Fitting a nanobody to a bacterial heptose phosphatase

How does a protein grip a surface where oily side chains and charged ones lie side by side? That is the problem posed by this site on bacterial D,D-heptose 1,7-bisphosphate phosphatase. Leucines, prolines and a valine offer nonpolar surface to bury, but among them sit acidic side chains and backbone groups that give up their water only at a cost.

The target sequence is: MWRTAKGGERLSEKKARPAVFLDRDGVINVDPVEFVTRPEELQLIPSSAEAIARFNAAGVPVIVCSNQSGVARGLYTMQTLEQISERLQQMLGEYGARIDAFYYCPHDDADNCDCRKPRPGLLLRAAQAHGIALERSVFVGDSWRDIVAGRAARVKTVLVLSGHVKPEMLDSAEIQQHPPDHVAPDLQGAAEWILHQVNSCE

The starting nanobody is: EVQLVESGGGLVQAGGSLRLSCVASGITSNLRFMAWYRQPPGNERDWVATITSWNISYADSVKGRFTVSRDNAKNTLYLQMNSLEPEDTATYYCWDILRQIWGQGTLVTVSS

In silico complex, binder last:
């Protein structure tokens, strides 16, 4: 989603603001076995929608940052991914919730891009585009890749256990070297912690 | 299998204290990654405190009043609650993060 203030008008004011960044699969929607390849396959986690509504009510931007290697693998197109995003937005709307922007990496490991998590490129691009203070923000994911990406971008991190990733990941080398700032059962279980982080002026 | 049983809840007047216990039963129990959550009547489950291998953290609403600790020899997680307020009224649950096990809960009622 693109916004105005193009040209000579300054997009950001003196103070960048915090945001809540979310992985999509396993955080907002039920983690698929492999890929969500069509809008009809998307299954919302209802408590995540309720959490997002709370973030919206607090006036905090909510931005999705998700790896989508199914595009590189030819399983679906970027157009299909946009349709999936529109469907997700419709389902969230039933809970009074809304995502403010979607950022996807369509690449596979072999592409050596800068945006595929655990690299921080999606977070960095979103922050630049929306005037986000990453150090006052939170990134929520269900994988060590999310935690490493968030820490690389200097964003506070939450690991949720609502995806397919097993809790034994907490003992993995990646997590031990880059521990999350918070662990919760799901996004709703993290919502209070997240709101404290993004609403805190110190 | 491993089970978590909370105890120590009850009725207490505002300003009082309670100590909750969460006993893990089973063959091997290592309470490295544990949390306390609470569910106020008619509301969603809220985070209270987390104790991990990396840190201990508390919700702002309880910071300075509540203290989480553990005794691995007894396979027990504790929540010491001081200066209780009516808004602390809730069913309190412990959560074993590694095993993804919740206890059955213990009710705390704080009267004014």
């Amino acid at each position: 989603m693109w916004r105005t203030a193009k040209g000579g008008e300054r997009l950001s004011e003196k103070k960048a603001r915090p945001a809540v960044f979310l992985d999509r699969d396993g955080v907002i929607n039920v983690d698929p076995v492999e890929f969500v390849t069509r809008p009809e396959e998307l299954q919302l986690i209802p408590s995540s929608a309720e959490a997002i509504a709370r973030f919206n009510a607090a006036g905090v931007p909510v931005i999705v940052c998700s790896n989508q290697s199914g595009v590189a693998r030819g399983l679906y197109t970027m157009q299909t991914l946009e349709q999936i995003s529109e469907r997700l937005q419709q389902m969230l709307g039933e809970y009074g919730a809304r995502i403010d922007a979607f950022y996807y990496c369509p690449h596979d490991d072999a592409d050596n891009c800068d945006c595929r998590k655990p690299r921080p490129g999606l977070l960095l691009r979103a922050a630049q585009a929306h005037g986000i203070a990453l150090e006052r923000s939170v990134f929520v994911g269900d994988s060590w890749r999310d935690i490493v990406a968030g820490r690389a971008a200097r964003v506070k991190t939450v690991l949720v256990l609502s995806g397919h990733v097993k809790p034994e990941m907490l003992d993995s080398a990646e997590i031990q070297q880059h521990p999350p700032d918070h662990v919760a059962p799901d996004l709703q279980g993290a919502a209070e912690w997240i709101l404290h982080q993004v609403n805190s002026c110190e | 299998e491993v089970q978590l049983v909370e105890s120590g809840g009850g009725l207490v007047q505002a300003g009082g204290s309670l100590r909750l216990s969460c006993v893990a039963s089973g063959i091997t129990s290592n309470l490295r990654f544990m949390a306390w959550y609470r569910q106020p009547p008619g509301n969603e489950r809220d985070w209270v405190a987390t104790i991990t291998s990396w840190n201990i953290s508390y919700a702002d609403s309880v910071k300075g009043r509540f203290t989480v600790s553990r005794d691995n020899a007894k396979n027990t997680l504790y929540l010491q609650m001081n200066s209780l307020e009516p808004e602390d009224t809730a069913t309190y649950y412990c959560w074993d993060i590694l095993r993804q096990i919740w206890g059955q809960g213990t009710l705390v009622t704080v009267s004014s």

Every structure and binding effect here is a model's prediction, and none is an experimental finding. Residues are numbered sequentially along each chain, without an antibody scheme.

At the start, the nanobody's CDR1 loop meets the target helix carrying L170 and D171, CDR2 reaches the target's P179 and P180, and CDR3 covers the target's L161 and the stretch from V183 to P185. The framework joins in, with W47 against the target's H182 and W193. Each candidate is made from the running best and compared with it.

We begin with W54V, I97V and Q100I together. In CDR2, W54 rests on the target's I175, P179 and P180; in CDR3, I97 touches target V183, and Q100 target L161 and P167. Computed binding goes down sharply, and we keep the starting design. The model cannot place this candidate reliably. Losing the broad tryptophan ring may matter, but the mutations cannot be separated.

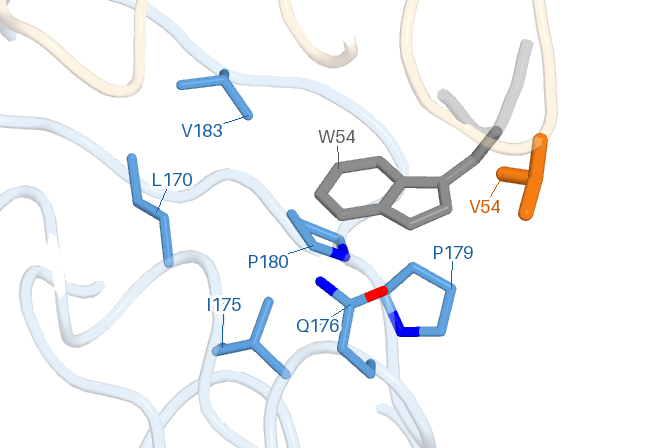
W54V is shown with the old side chain in gray, the new in orange, and target residues including I175, P179 and P180 in blue. Throughout, dashed lines are the polar contacts of just the one model drawn; the text goes by what most predictions agree on, which may be fewer bonds.

Next, F33Y adds a hydroxyl to a CDR1 ring that lies against the target's L170. This candidate is predicted to bind more tightly and becomes the running best. Y33 keeps that contact and hydrogen-bonds to the target's D171 and Q176. The binder's S53 also bonds to Q176, while its L98 shifts from target L170 to P167. Tyrosine probably suits this mixed patch by offering a ring to the leucine and a hydroxyl to its polar neighbors.

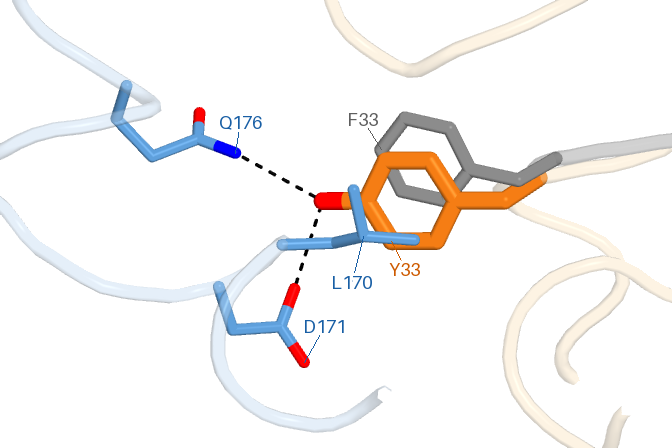
F33Y is shown beside target L170, D171 and Q176.

L31I rearranges a CDR1 side chain that has no lasting contact with the target. Computed binding is essentially unchanged, and the mutation is not kept. I31 finds no partner either. Elsewhere, the binder's D60 lets go of the target's H196, at no evident net cost.

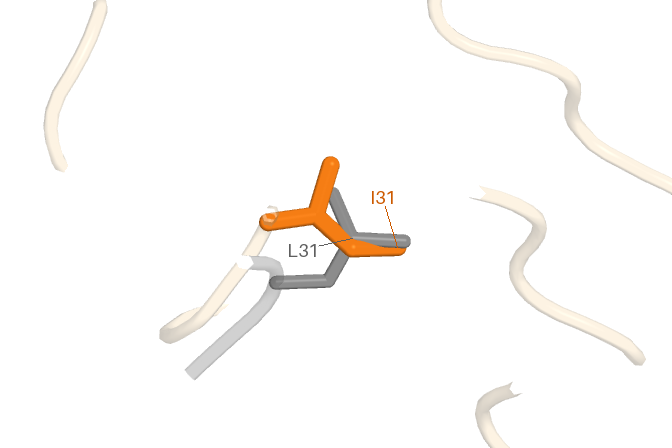
L31I is shown, with no target residue near enough to draw.

Now consider Y33S, S53K and W54F. Y33 touches the target's L170, D171 and Q176, S53 bonds to that same glutamine, and W54 covers target I175, P179 and P180. By the model, this candidate is far less likely to bind, so we set it aside. No dependable arrangement emerges. Shrinking both aromatic side chains while adding a long lysine may disrupt the whole patch, though no single mutation can be blamed.

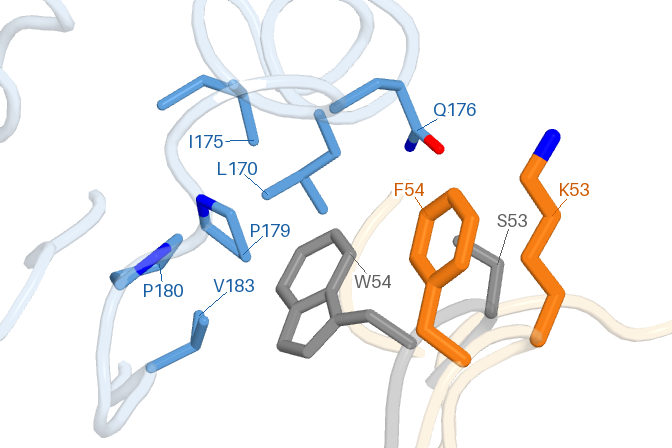
W54F and S53K are overlaid on the earlier design's pose, near target I175, Q176, P179 and P180.

W95F trims a CDR3 ring that sits against the target's L161, A184 and P185. The candidate is predicted to bind much more weakly, and W95 stays. With this mutation alone, the model loses any clear placement of the nanobody. Presumably phenylalanine is too small to span the nonpolar surface that tryptophan covers.

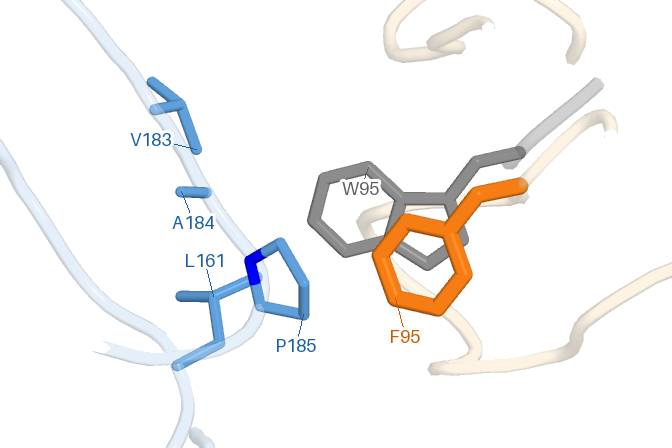
W95F is shown among target L161, V183, A184 and P185.

Y33I puts a branched aliphatic side chain where tyrosine touches the target's L170 and bonds to its D171 and Q176. Computed binding goes down a long way, so we keep tyrosine. I33 still reaches L170, but the hydroxyl's bonds vanish, as does the bond from binder S53 to target Q176. Being hydrophobic is apparently not enough here.

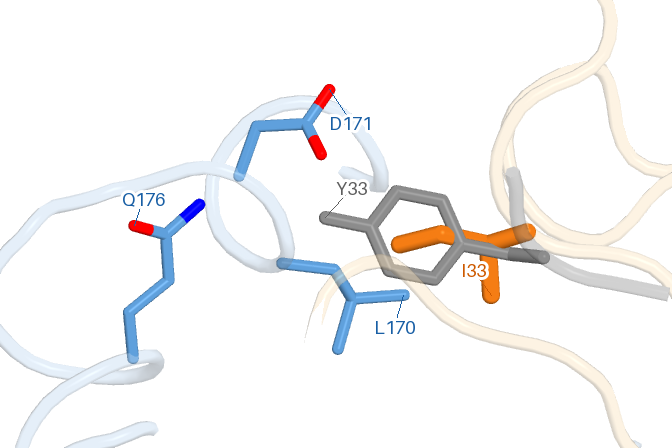
Y33I is shown facing target L170, D171 and Q176.

Another candidate combines Y33R, W95S and I97W. Y33 faces the target's L170, D171 and Q176, W95 its L161, A184 and P185, and I97 its V183. The model finds binding far less likely, and the running best stands. There is no trustworthy complex to inspect. Given W95F, removing that tryptophan is a reasonable suspect, but the other mutations may contribute.

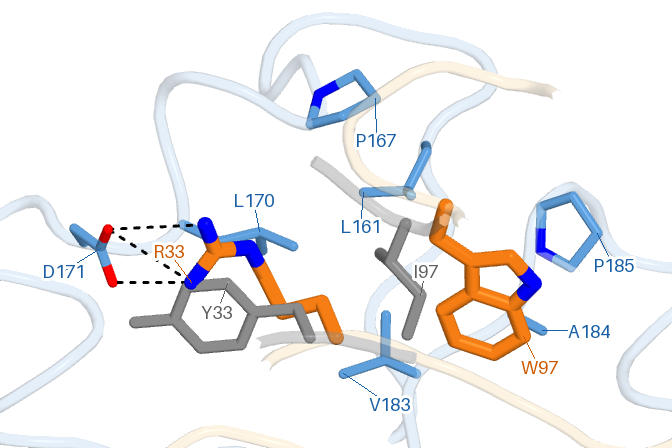
Y33R and I97W are shown with target residues including L170, D171 and V183.

What about Y33R alone? It places a positive charge where tyrosine lies on the target's L170 and bonds to its acidic D171 and to Q176. The candidate is predicted to bind far more weakly and is dropped. R33 does form a salt bridge with D171, and it touches L170 and bonds to its backbone. However, binder S53 loses target Q176, and binder W54 loses target I175 and P179. A flexible arginine seems unable to support the neighboring contacts as the ring does.

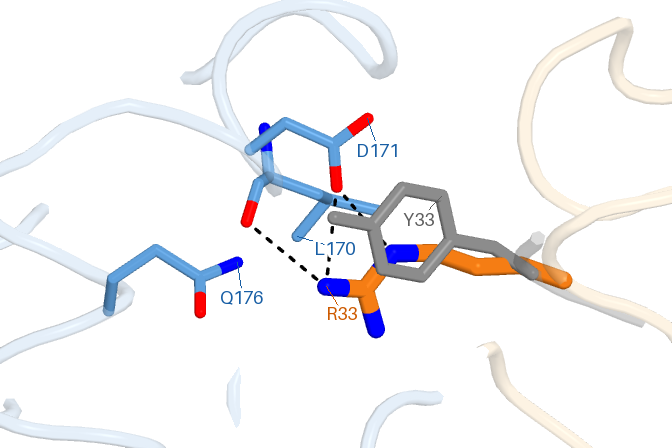
Y33R is shown next to target L170, D171 and Q176.

Over in CDR3, L98N replaces a leucine that touches the target's P167 with a polar amide. Computed binding holds about level, and L98 is retained. N98 hydrogen-bonds to the target's D171 and P167 backbone and touches its L170, while binder Q100 loses P167. The new bonds may only repay the cost of taking water away from these groups.

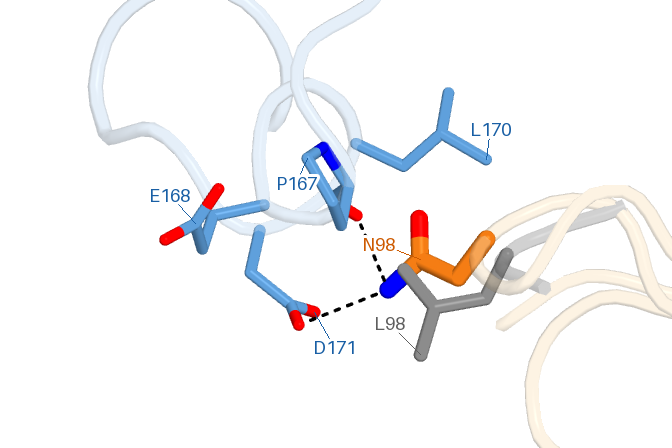
L98N is shown with target P167, E168, L170 and D171.

Then come Y33W, L98I and Q100T. Y33 engages the target's L170, D171 and Q176, L98 its P167, and Q100 its L161 and P167. Computed binding goes down steeply, and none is carried forward. The model settles on no convincing complex. A larger ring and newly beta-branched side chains might fit poorly around the target helix, but their effects remain entangled.

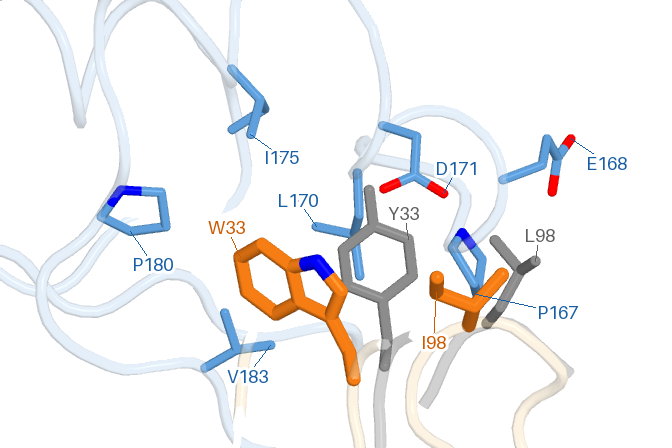
Y33W and L98I are shown near target residues including P167, L170 and D171.

T52L changes a CDR2 threonine that has no consistent target partner. By the model, this candidate is more likely to bind, and it becomes the running best, carrying both Y33 and L52. The leucine reaches the target's V183, and the binder's W54 and N55 gain hydrogen bonds to the backbone of target P180 and D181, respectively. Binder D46 no longer sits close to the like-charged target E192, although binder S53 loses its bond to target Q176. Leucine plausibly fills a nonpolar gap and seats CDR2 against the target loop.

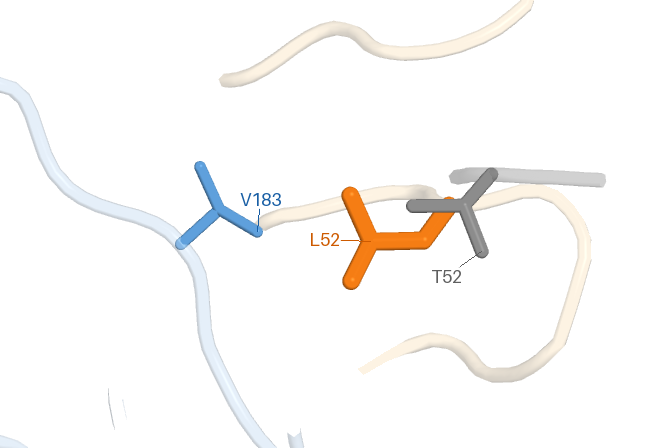
T52L is shown beside target V183.

Back in CDR1, R32H replaces an arginine that forms a salt bridge with the target's D171. The candidate is predicted to bind more weakly and is not kept. H32 makes no sustained contact, and the other contacts are unchanged. The likely cause is losing the charge pair with nothing gained in return.

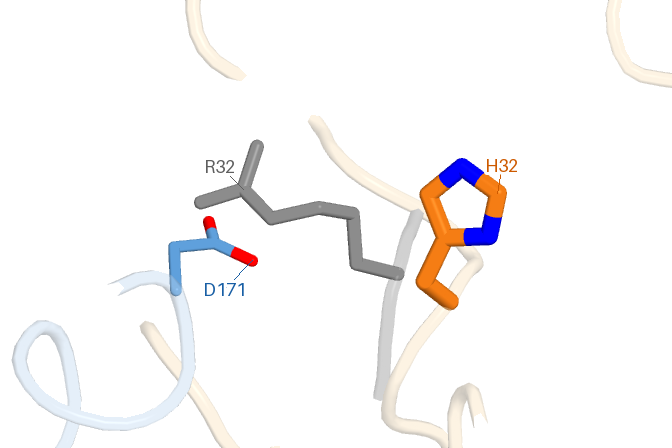
R32H is shown with target D171.

L52F enlarges the side chain resting on the target's V183. Computed binding goes down markedly, so leucine stays. F52 actually touches more of the target, adding L170, I175 and P180. Yet the binder's framework Y37 loses target P185 and its bond to the G189 backbone, and binder W54 loses target P179. The ring may act as a wedge, gaining local contact while lifting other parts away.

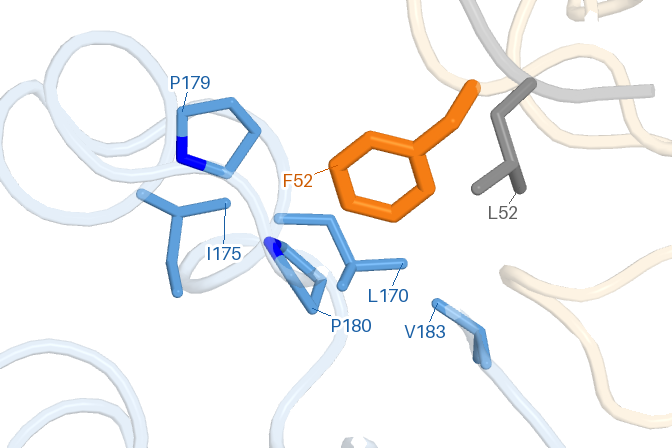
L52F is shown among target L170, I175, P179, P180 and V183.

Y33T puts a hydroxyl on a much shorter side chain, where tyrosine touches the target's L170 and bonds to its D171 and Q176. This candidate is far less likely to bind, by the model, and we discard it. T33 has no stable hold on the target, and binder N55 loses its bond to the target's D181 backbone. Threonine seems to lack both the reach and the flat face of the ring.

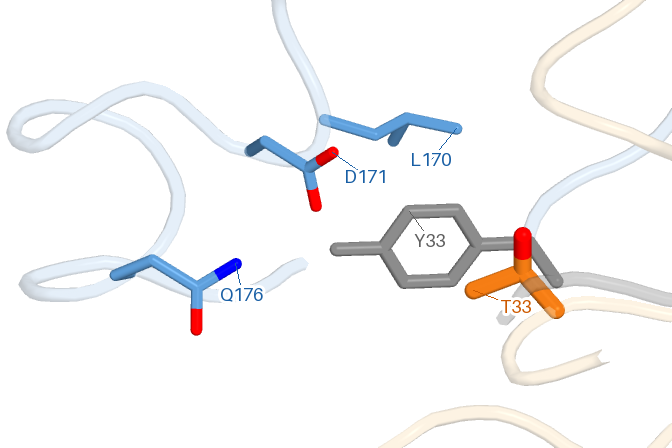
Y33T is shown opposite target L170, D171 and Q176.

Now take L31I, R32N and Y33F together. L31 has no regular partner, R32 pairs with the target's D171, and Y33 touches target L170 while bonding to D171 and Q176. Computed binding goes up, and all three mutations enter the running best. Neither I31 nor N32 holds the target, and the salt bridge and hydroxyl bonds are gone, but F33 lies against L170 and D171. The binder's W47, T50 and W54 gain contact with target E192, H182 and L170, respectively, while its L98 leaves target P167.

Notice that L31I alone was neutral, another replacement of R32 hurt, and tyrosine earlier beat phenylalanine. Perhaps the combination, with L52 present, lets the interface settle more snugly. The contacts do not fully explain it, and no one mutation earns the credit.

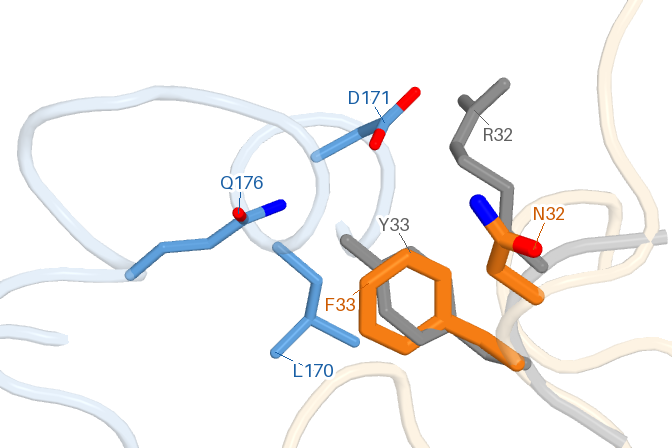
Y33F and R32N are shown with target L170, D171 and Q176.

We turn to L52F, W54L and A59V, all in CDR2. L52 touches the target's V183; W54 lies against target L170, Q176, P179 and P180 and bonds to the P180 backbone; A59 only grazes target E192. The candidate is predicted to bind much more weakly, leaving the running best in place. F52 reaches target I175, P180 and V183, but L54 makes no lasting contact, and V59 remains peripheral. Binder N55 loses its backbone bond, and binder D46 again approaches the like-charged target E192. Crowding at 52 and the missing ring at 54 could both contribute.

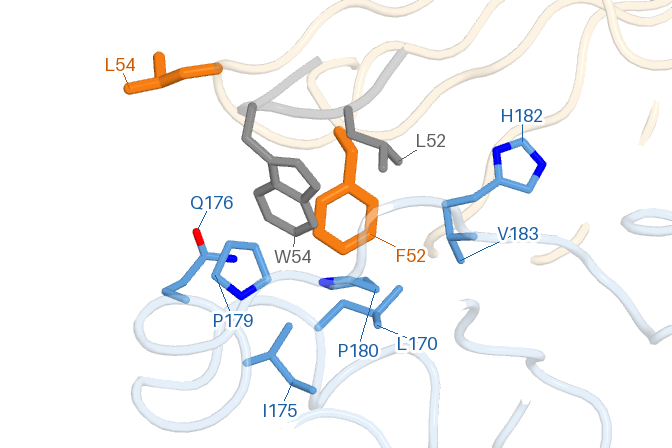
L52F and W54L are shown with target residues including I175, P179, P180 and V183.

The overall best therefore carries L31I, R32N and T52L, with position 33 back at its original phenylalanine. It is predicted to bind far more tightly than the start, and the model is confident of its interface.

Its sequence is: EVQLVESGGGLVQAGGSLRLSCVASGITSNINFMAWYRQPPGNERDWVATILSWNISYADSVKGRFTVSRDNAKNTLYLQMNSLEPEDTATYYCWDILRQIWGQGTLVTVSS

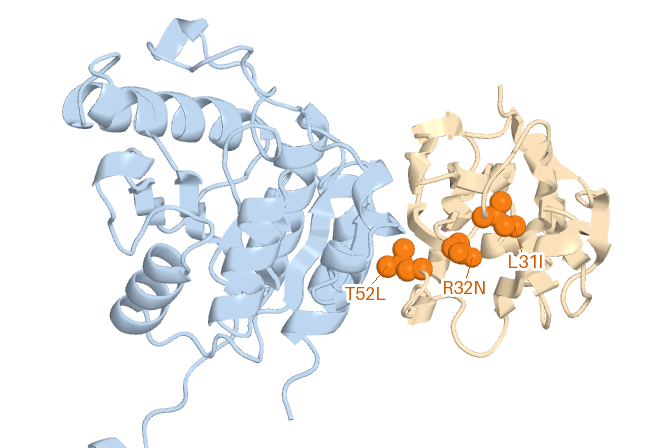
The whole final complex is shown with the target in pale blue, the binder in pale orange, and side chains that differ from the start as orange spheres.

So what does this target want? The predictions favor a well-fitted nonpolar core: tryptophan at binder position 95 over target L161, A184 and P185, leucine at 52 against target V183, and phenylalanine or tyrosine at 33 against target L170. They also appear to favor tryptophan at 54 on the target's P179 and P180, although that position never changes alone. Around this core, the best design hydrogen-bonds to the target backbone through Y37, W54 and N55, meets target D171 with N30, and lays framework W47 against target H182 and W193.

Binder positions 31 and 98 tolerate the single mutations tried, and the salt bridge from 32 seems useful in one setting but dispensable in another. The predictions argue against shrinking the binder's W95, removing the ring at 33, or enlarging 52 to phenylalanine. Above all, they favor side chains that add contact while leaving the rest of the interface seated.